A binder at this site has to satisfy two kinds of chemistry at once. The target, a cold shock domain-containing protein from a Chloroflexota bacterium, presents Phe14, Phe16 and Phe26 on its strands, among basic residues (Lys8, Arg12, Arg55, Lys58) and acidic ones (Glu24, Glu59, Glu60). Covering the rings is favorable, but burying a neighboring charge without a partner is costly.

Target sequence: MAQGTISKLTDRGFGFIKQEDGTELFFHRSQVDGDAFDSLTQGQSVTYEKGMGQRSGKEEAQKVSPS

Starting binder, a nanobody (VHH): QVQLQESGGGLVQAGGSLTLSCAVSGLTSYDNVIGWFRQAPGKEREFVAAINLDSGSTYYTDSVKGRFTISRDNAKNTVFLQMNSLKPEDTAVYYCAADLAAEYGNPRRPSDYDYWGQGTQVTVSS

Modelled complex:
């Protein structure tokens, strides 16, 4: 489990997490635990796992949850 | 936090050329697409051209192929639209826009762009 903060949220059902190293990591709303994407806010602390996105083939955040 | 600023619009005679610029800031390390759209008075906004900033792939609507070229600078902070052989029907407000997740978007669809510039007027006189 990694920790980060939400840096961007979009109306298209995805966002970005600012990681501890300062880089940003994409996440899709389907990866937010409890179907809770709409309750997230910019600047909110989250925990997540790094994983490979099946659609994108790129590293993305998975199992995103408020911390 | 993503900002886009268009420049380079103006009045030009038919057959002439203009270069539009889109200065972009706040993009992420994910695949981004920058697109140009245009809207003429009384018409719907239409796709013109797009470039994927990671892959370099380009997309054009049929009516501008061979006349317009989309490109980017080495730092990928600026996207250009070179417009040649301009026609009166190219008269419109031109907008640049950013799609922050190319894998989840269609470069030709305006609803798949997350951030938009304010627009720059291009007027082509006959």
């Amino acid at each position: 489990m990694a920790q980060g903060t939400i840096s961007k949220l979009t109306d298209r059902g995805f966002g970005f997490i600012k990681q501890e190293d300062g880089t940003e990591l994409f996440f899709h709303r389907s990866q937010v635990d409890g179907d809770a994407f709409d309750s997230l806010t910019q600047g909110q602390s989250v925990t997540y796992e790094k994983g490979m996105g099946q659609r994108s083939g790129k590293e993305e955040a998975q199992k995103v949850s408020p911390s | 936090q993503v900002q886009l600023q268009e420049s380079g619009g103006g009045l030009v005679q038919a057959g002439g050329s203009l270069t539009l610029s889109c200065a972009v800031s706040g993009l992420t390390s994910y695949d981004n697409v920058i697109g140009w759209f245009r809207q003429a008075p009384g018409k719907e906004r239409e796709f013109v051209a797009a470039i994927n900033l990671d892959s370099g792939s380009t997309y054009y609507t049929d009516s501008v192929k061979g006349r317009f070229t989309i490109s980017r600078d080495n730092a990928k902070n600026t996207v250009f639209l070179q417009m040649n052989s301009l026609k009166p029907e190219d008269t419109a407000v031109y907008y640049c826009a950013a799609d922050l997740a190319a894998e989840y978007g269609n470069p030709r669809r305006p609803s798949d762009y997350d951030y938009w510039g304010q627009g720059t007027q291009v007027t082509v006189s006959s």

Numbering is sequential along each chain, with no antibody scheme. All structures and binding outcomes here are computed, and none has been measured.

The nanobody approaches mainly through CDR1 and CDR3. Each mutant is built on and compared with the reference, the best design so far, which is initially the starting sequence. Substitutions are always in the binder.

## Mutant 1: T28D+Y30W

The T28D+Y30W variant is predicted to bind the target less avidly than the reference. In CDR1, Thr28 lies against target Lys8 and Phe16, while Tyr30 covers Phe16, Phe26 and Lys58 and hydrogen-bonds to Ser56 and Glu60. The mutant has no reliable placement, so I cannot tell whether the trouble is a carboxylate beside Phe16 or the larger ring.

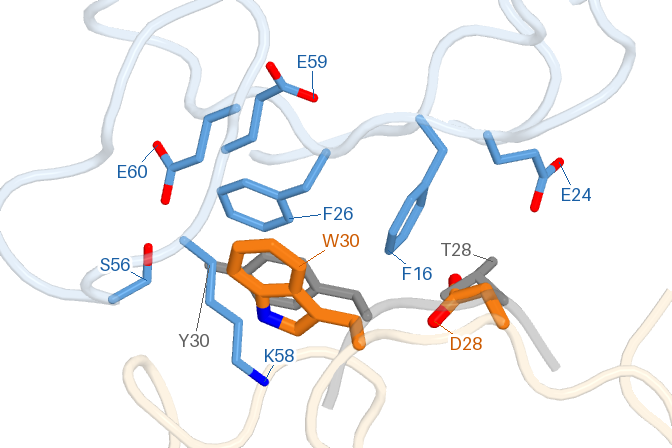
T28D+Y30W near target Phe16, Glu24, Phe26 and Glu60, with old side chains in gray, new ones in orange and target residues in blue. These views use one predicted model apiece and draw its polar contacts as dashes; the text follows the consensus of the predictions, so the two can differ.

## Mutant 2: T28L+Y30I+D31E

If T28L+Y30I+D31E were made, binding would be expected to be compromised. Isoleucine has neither the ring nor the hydroxyl of Tyr30, leucine adds bulk at 28, and glutamate lengthens the side chain that pairs with target Lys58. Any of these could matter, as the model settles on no clear complex.

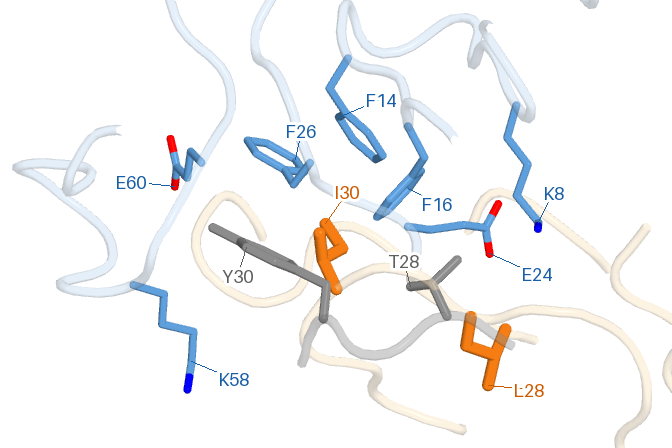
T28L and Y30I, overlaid on the reference pose, near target Lys8, Phe16 and Phe26.

## Mutant 3: T28F+A101F

What is modeled here is T28F+A101F, and it appears to impair binding. Ala101, in CDR3, sits against target Phe14 and Phe26. Adding rings to an aromatic surface is chemically reasonable, but both replace small residues already in contact. Crowding is my guess, since the docking is too uncertain to inspect.

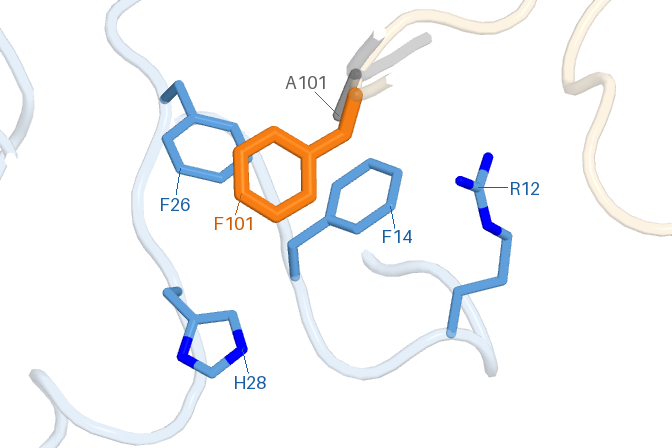
A101F beside target Phe14, Phe26 and His28.

## Mutant 4: T28N+A101V+G105F

The model says T28N+A101V+G105F weakens the interface, and it offers no dependable orientation. Asparagine makes position 28 more polar, and valine puts a branch where Ala101 meets the target's rings. Gly105 only grazes target Arg12, but replacing a glycine could reshape CDR3.

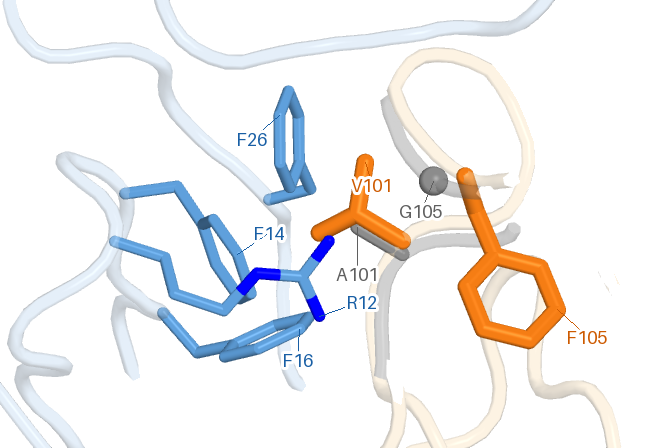
A101V and G105F near target Arg12, Phe14 and Phe26.

## Mutant 5: L100I+G105M+D112R

In the L100I+G105M+D112R variant, the predicted hold on the target is weaker than in the reference. Leu100 rests on target Phe16, and Asp112 makes a backbone hydrogen bond with Arg12. The new contacts are unresolved, but an arginine at 112 could repel Arg12, and the flexible Gly105 is again lost.

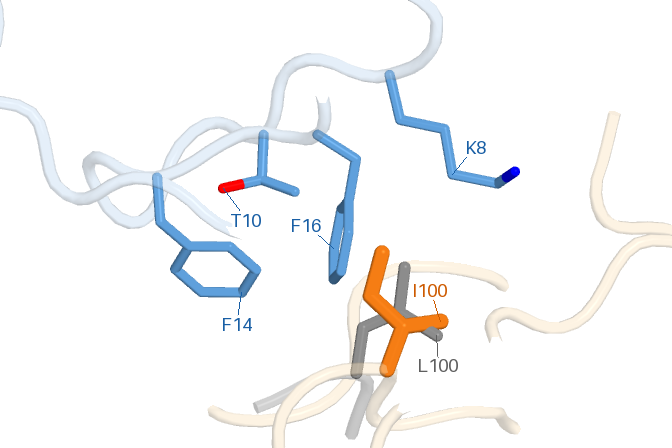
L100I near target Lys8, Phe14 and Phe16.

## Mutant 6: L100F+D112Q

The L100F+D112Q variant is predicted to bind less avidly than the reference, and its position on the target is unclear. Glutamine could in principle keep a backbone hydrogen bond, but it removes negative charge near target Arg12. The phenylalanine may also fit less well than leucine against Phe16.

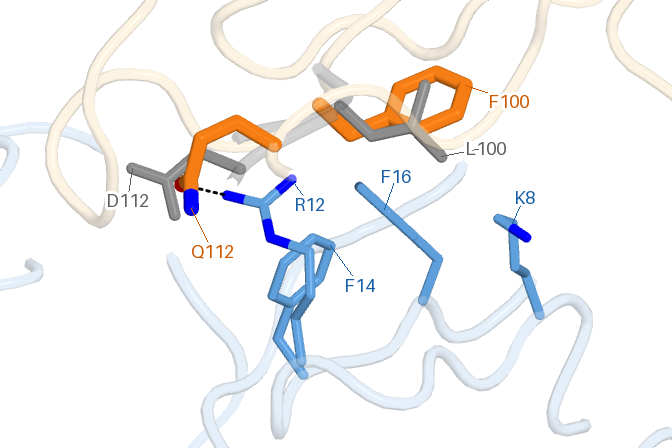
L100F+D112Q near target Arg12, Phe14 and Phe16.

## Mutant 7: Y30E+D114N

With Y30E+D114N, binding would be expected to suffer. Glutamate puts a charge where Tyr30 covers the target's phenylalanines, close to acidic Glu60. Asp114 in CDR3 touches target Thr10 and forms a salt bridge with Arg12, which neutral asparagine cannot do. Both are plausible costs, though no trustworthy structure emerges to separate them.

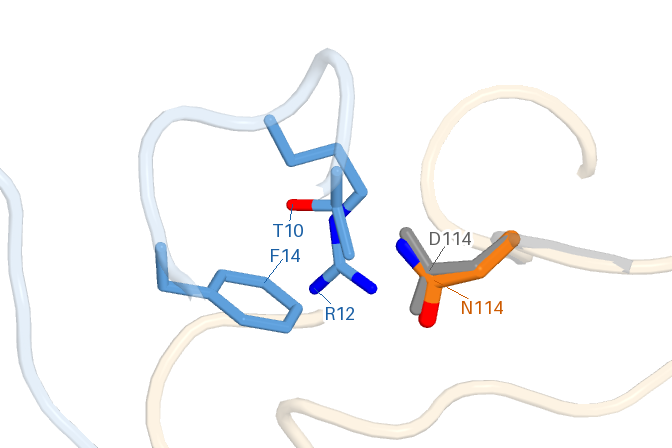
D114N, overlaid on the reference pose, near target Thr10, Arg12 and Phe14.

## Mutant 8: T28H+Y30M+Y104N

Modeling T28H+Y30M+Y104N suggests impaired binding, with no well-defined complex. Tyr104 lies against target Phe26 and Arg55 and has a backbone hydrogen bond with Arg12. Along with the bulkier histidine at 28, the mutant loses both tyrosines that meet Phe26, which I suspect leaves that ring poorly covered.

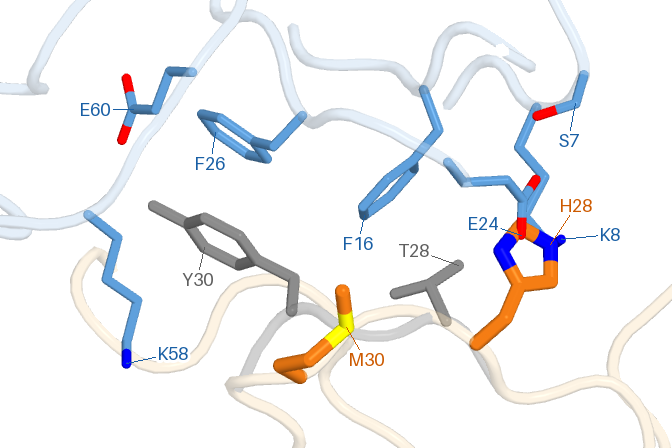
T28H and Y30M, overlaid on the reference pose, near target Lys8, Phe16 and Phe26.

## Mutant 9: Y30H+L100M+D114Y

According to the model, Y30H+L100M+D114Y weakens the interface. Histidine offers a smaller, more polar ring to target Phe16 and Phe26, methionine is more flexible than leucine, and Tyr114 cannot form the salt bridge with Arg12. With the binder's placement in doubt, these remain candidate explanations.

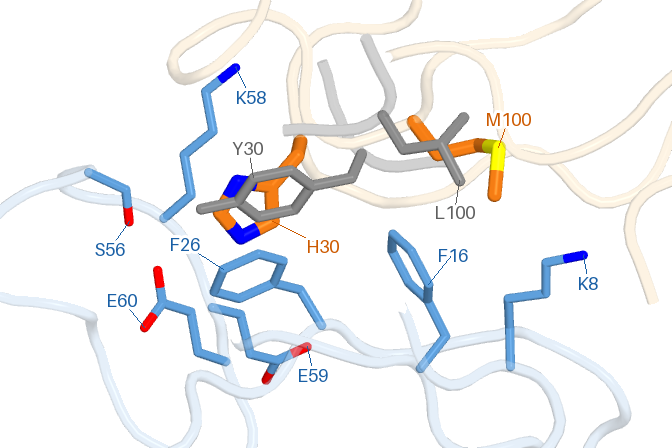
Y30H and L100M near target Phe16, Phe26 and Glu60.

## Mutant 10: D31Y+Y104Q

In the D31Y+Y104Q variant, the association is predicted to be weaker than in the reference. Target Lys58 loses Asp31 as a counter-charge, and Phe26 and Arg55 lose the ring of Tyr104. The model cannot dock the mutant convincingly, so nothing shows the new side chains compensating.

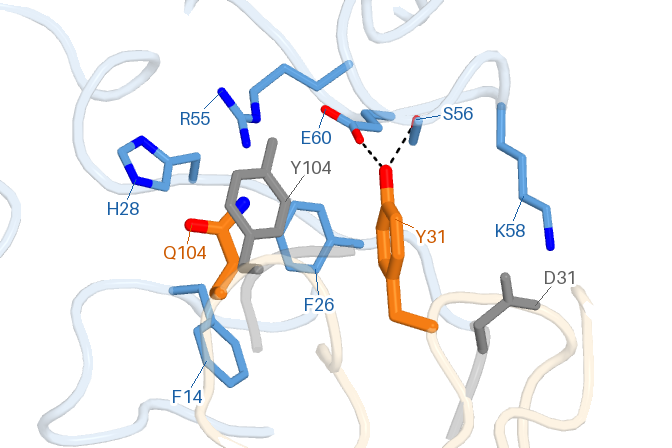
D31Y+Y104Q near target Phe26, Arg55 and Lys58.

## Mutant 11: E103M+D112E+D114Y

The E103M+D112E+D114Y variant is expected to bind less avidly than the reference, and its geometry is uncertain. Glu103 in CDR3 touches target Ser56 and makes a backbone hydrogen bond with Arg55, which methionine might retain. Glu112 conserves its charge, so I would look first at the loss of Asp114 beside Arg12.

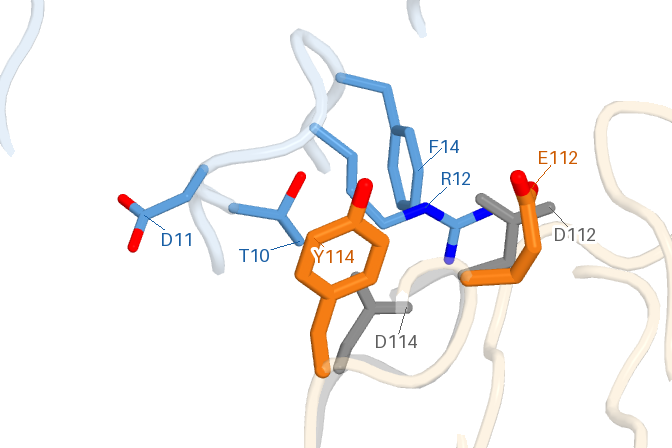
D112E and D114Y, overlaid on the reference pose, near target Thr10 and Arg12.

## Mutant 12: T28N+E103Q

If T28N+E103Q were made, binding would be expected to improve. Asn28 keeps target Phe16 and lets go of Lys8. Gln103 trades the backbone bond with Arg55 and the Ser56 contact for packing against Arg55 and a hydrogen bond to Glu60. Tyr30 gains a backbone hydrogen bond with Lys58 and closer contact with Glu60, although the Asp31 salt bridge is lost.

Removing an acid near Glu60 may relieve repulsion, but the substitutions are not tested separately. Both are carried into the new reference.

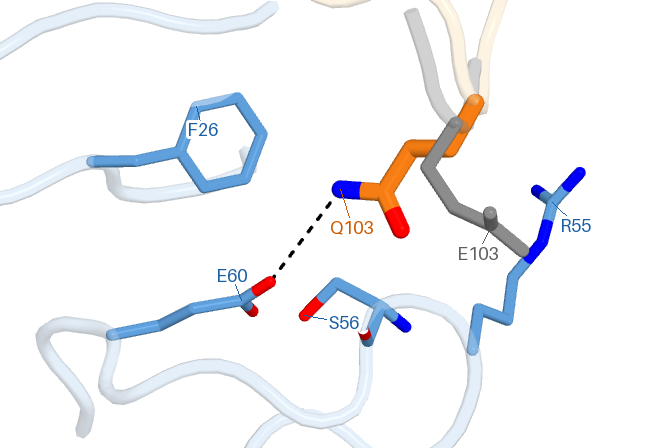
E103Q near target Arg55, Ser56 and Glu60.

## Mutant 13: N28T+N32G+D99L

N28T+N32G+D99L appears in the model to impair binding. The restored Thr28 touches target Lys8, Phe16 and Glu24, and CDR1 position 32 makes no steady contact either way. In CDR3, the Asp99 salt bridge with Arg12 gives way to a glancing touch from leucine.

Binder Val2, Leu100 and Tyr104 pick up contacts, but Asp114 stops packing against Arg12 and Tyr30 loses its backbone bond with Lys58. I infer that the gains do not repay these losses. Asn28 and Gln103 stay in the reference.

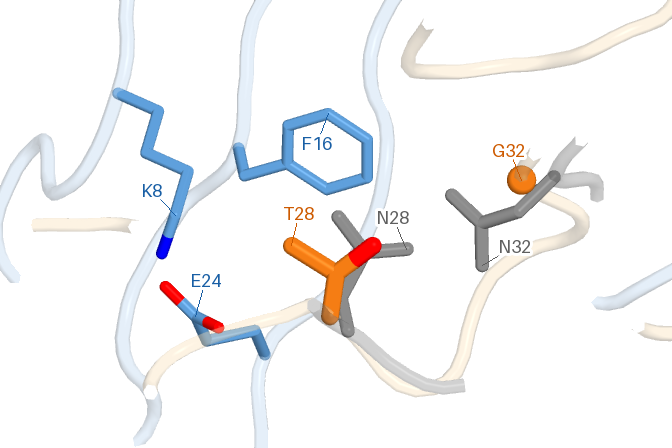
N28T and N32G near target Lys8, Phe16 and Glu24.

## Mutant 14: Y30W+Q103A+R109S

The model says Y30W+Q103A+R109S strengthens the interface. Trp30 keeps the tyrosine's packing with target Phe16, Phe26, Lys58 and Glu60 and its backbone bond with Lys58. It also reaches Ser56, and exchanges the hydrogen bond to Glu60 for one to the backbone of Glu59. Ala103 gives up its own Glu60 bond but recovers the Arg55 backbone bond and Ser56 contact. Position 109 stays off the interface. Asp31 pairs with Lys58 again, and Leu100 shifts from Phe14 toward Lys8.

The broad indole seems to suit this patch, but Y30W also appears in the unsuccessful first mutant, so its value may depend on its companions. All three substitutions enter the reference.

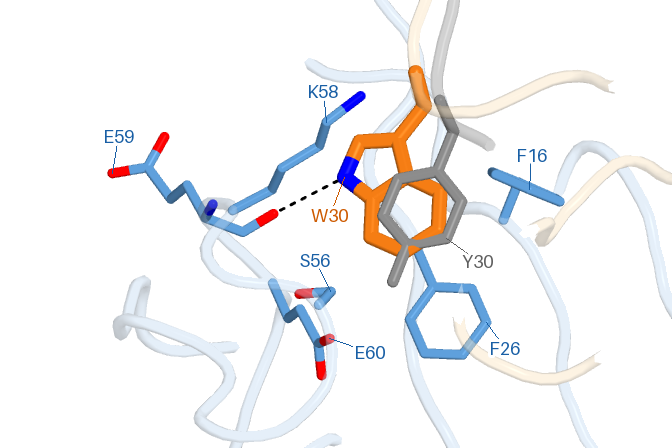
Y30W among target Phe16, Phe26, Lys58 and Glu59.

## Mutant 15: G26Y+Y113R

In the G26Y+Y113R variant, the predicted bond with the target is stronger than in the reference. Before and after, CDR1 position 26 only skims target Lys8, and CDR3 position 113 only skims Arg12, so their own contacts do not explain the gain. The neighboring Asp112 now lies against Arg12 and forms a salt bridge with it, suggesting an indirect effect on the loop. Both substitutions are carried forward.

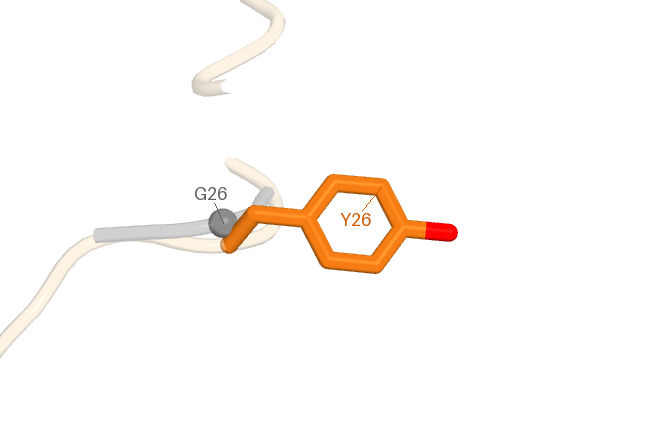
G26Y, with no target residue close enough to be drawn.

## Mutant 16: D99Q+L100F

The D99Q+L100F variant is predicted to bind far less avidly than the reference. Phe100 keeps the leucine's contacts with target Lys8 and Phe16, adding Phe14 and a backbone bond with Arg12. Gln99, however, loses the salt bridge and hardly reaches Arg12. Tyr104 loses its backbone bond with Arg12, while Trp30 and Asp31 lose their polar links to Lys58. Extra aromatic contact apparently cannot offset disruption across both loops.

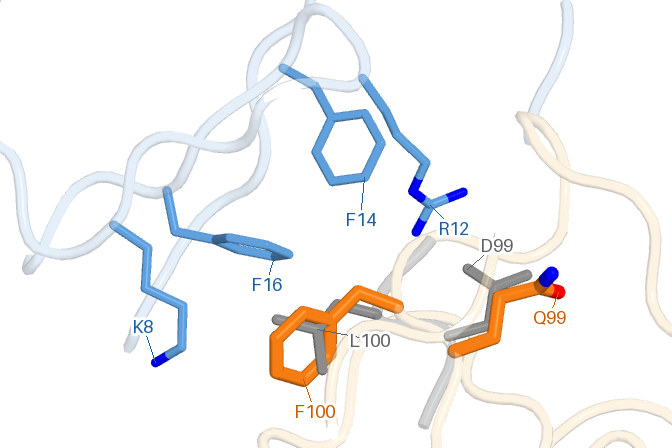
D99Q+L100F near target Arg12, Phe14 and Phe16.

## Mutant 17: D31R+D54W

If D31R+D54W were made, the prediction is that binding would be severely compromised. In the current reference, Asp31 and CDR2's Asp54 both form salt bridges with target Lys58. The mutant replaces them with a like charge and a bulky neutral ring. No credible complex is found, but lost charge complementarity is the natural reading.

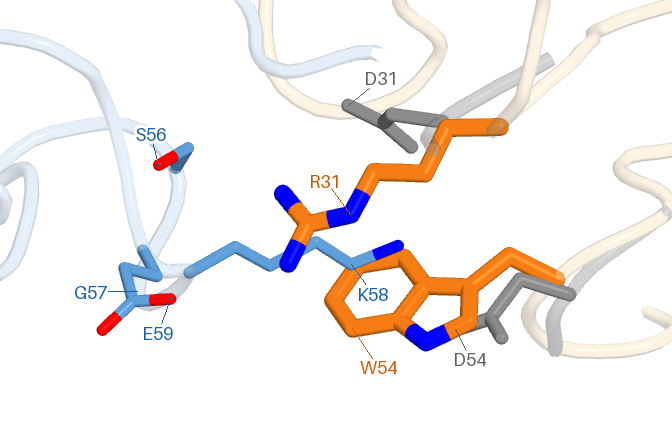
D31R+D54W, overlaid on the reference pose, near target Ser56, Lys58 and Glu59.

## Mutant 18: D99Y+Y115D

What is modeled in this case is D99Y+Y115D, and it appears to impair binding greatly, leaving the docking unresolved. Tyr115 in CDR3 only brushes target Lys8, though it might support the loop. Tyr99 removes the carboxylate paired with Arg12. Every mutant lacking Asp99 fares worse, which implicates that charge, although it is never changed alone.

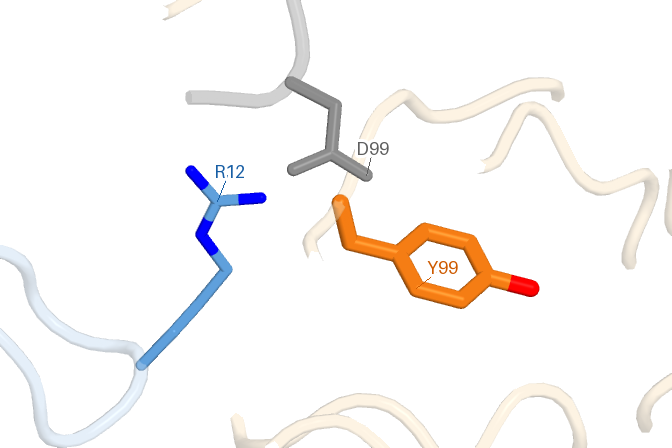
D99Y beside target Arg12.

## What the target wants

The best design is mutant 15, which carries G26Y+T28N+Y30W+E103A+R109S+Y113R relative to the start. It is predicted to bind far better than the starting nanobody, with moderate confidence in the modeled interface.

Final sequence: QVQLQESGGGLVQAGGSLTLSCAVSYLNSWDNVIGWFRQAPGKEREFVAAINLDSGSTYYTDSVKGRFTISRDNAKNTVFLQMNSLKPEDTAVYYCAADLAAAYGNPRSPSDRDYWGQGTQVTVSS

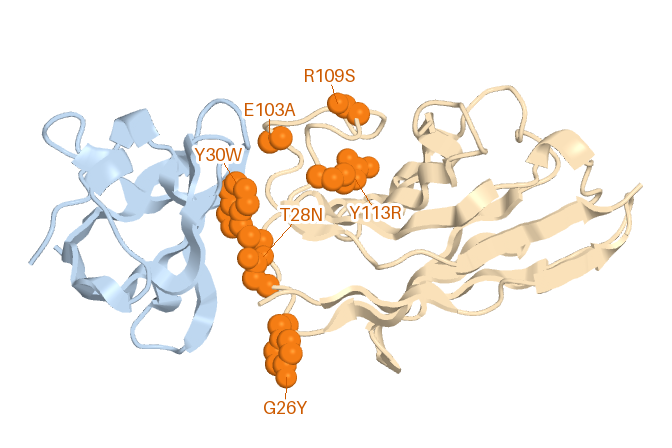
The final complex, with the target in pale blue, the binder in pale orange and side chains that differ from the start as orange spheres.

The predictions favor a hydrophobic center flanked by acids. Over the target's phenylalanines they favor a large aromatic at binder position 30, leucine at 100, a small alanine at 101 and tyrosine at 104, which in the final model also touches target His28 and hydrogen-bonds to Glu60. Around that center they favor Asp99, Asp112 and Asp114 for target Arg12, and Asp31 and Asp54 for Lys58.

Near the target's own acids, they favor neutral residues: Asn28 touches Phe16 and hydrogen-bonds to Glu24, and alanine suffices at 103, where the hydrogen bond with Arg55 involves backbone.

The predictions argue against neutralizing or reversing the aspartates, giving up the large rings at 30 and 104, or adding bulk at 28, 100 and 101. Every mutant combines substitutions, so these preferences are inferred from the pattern across the series and are not established for any single position.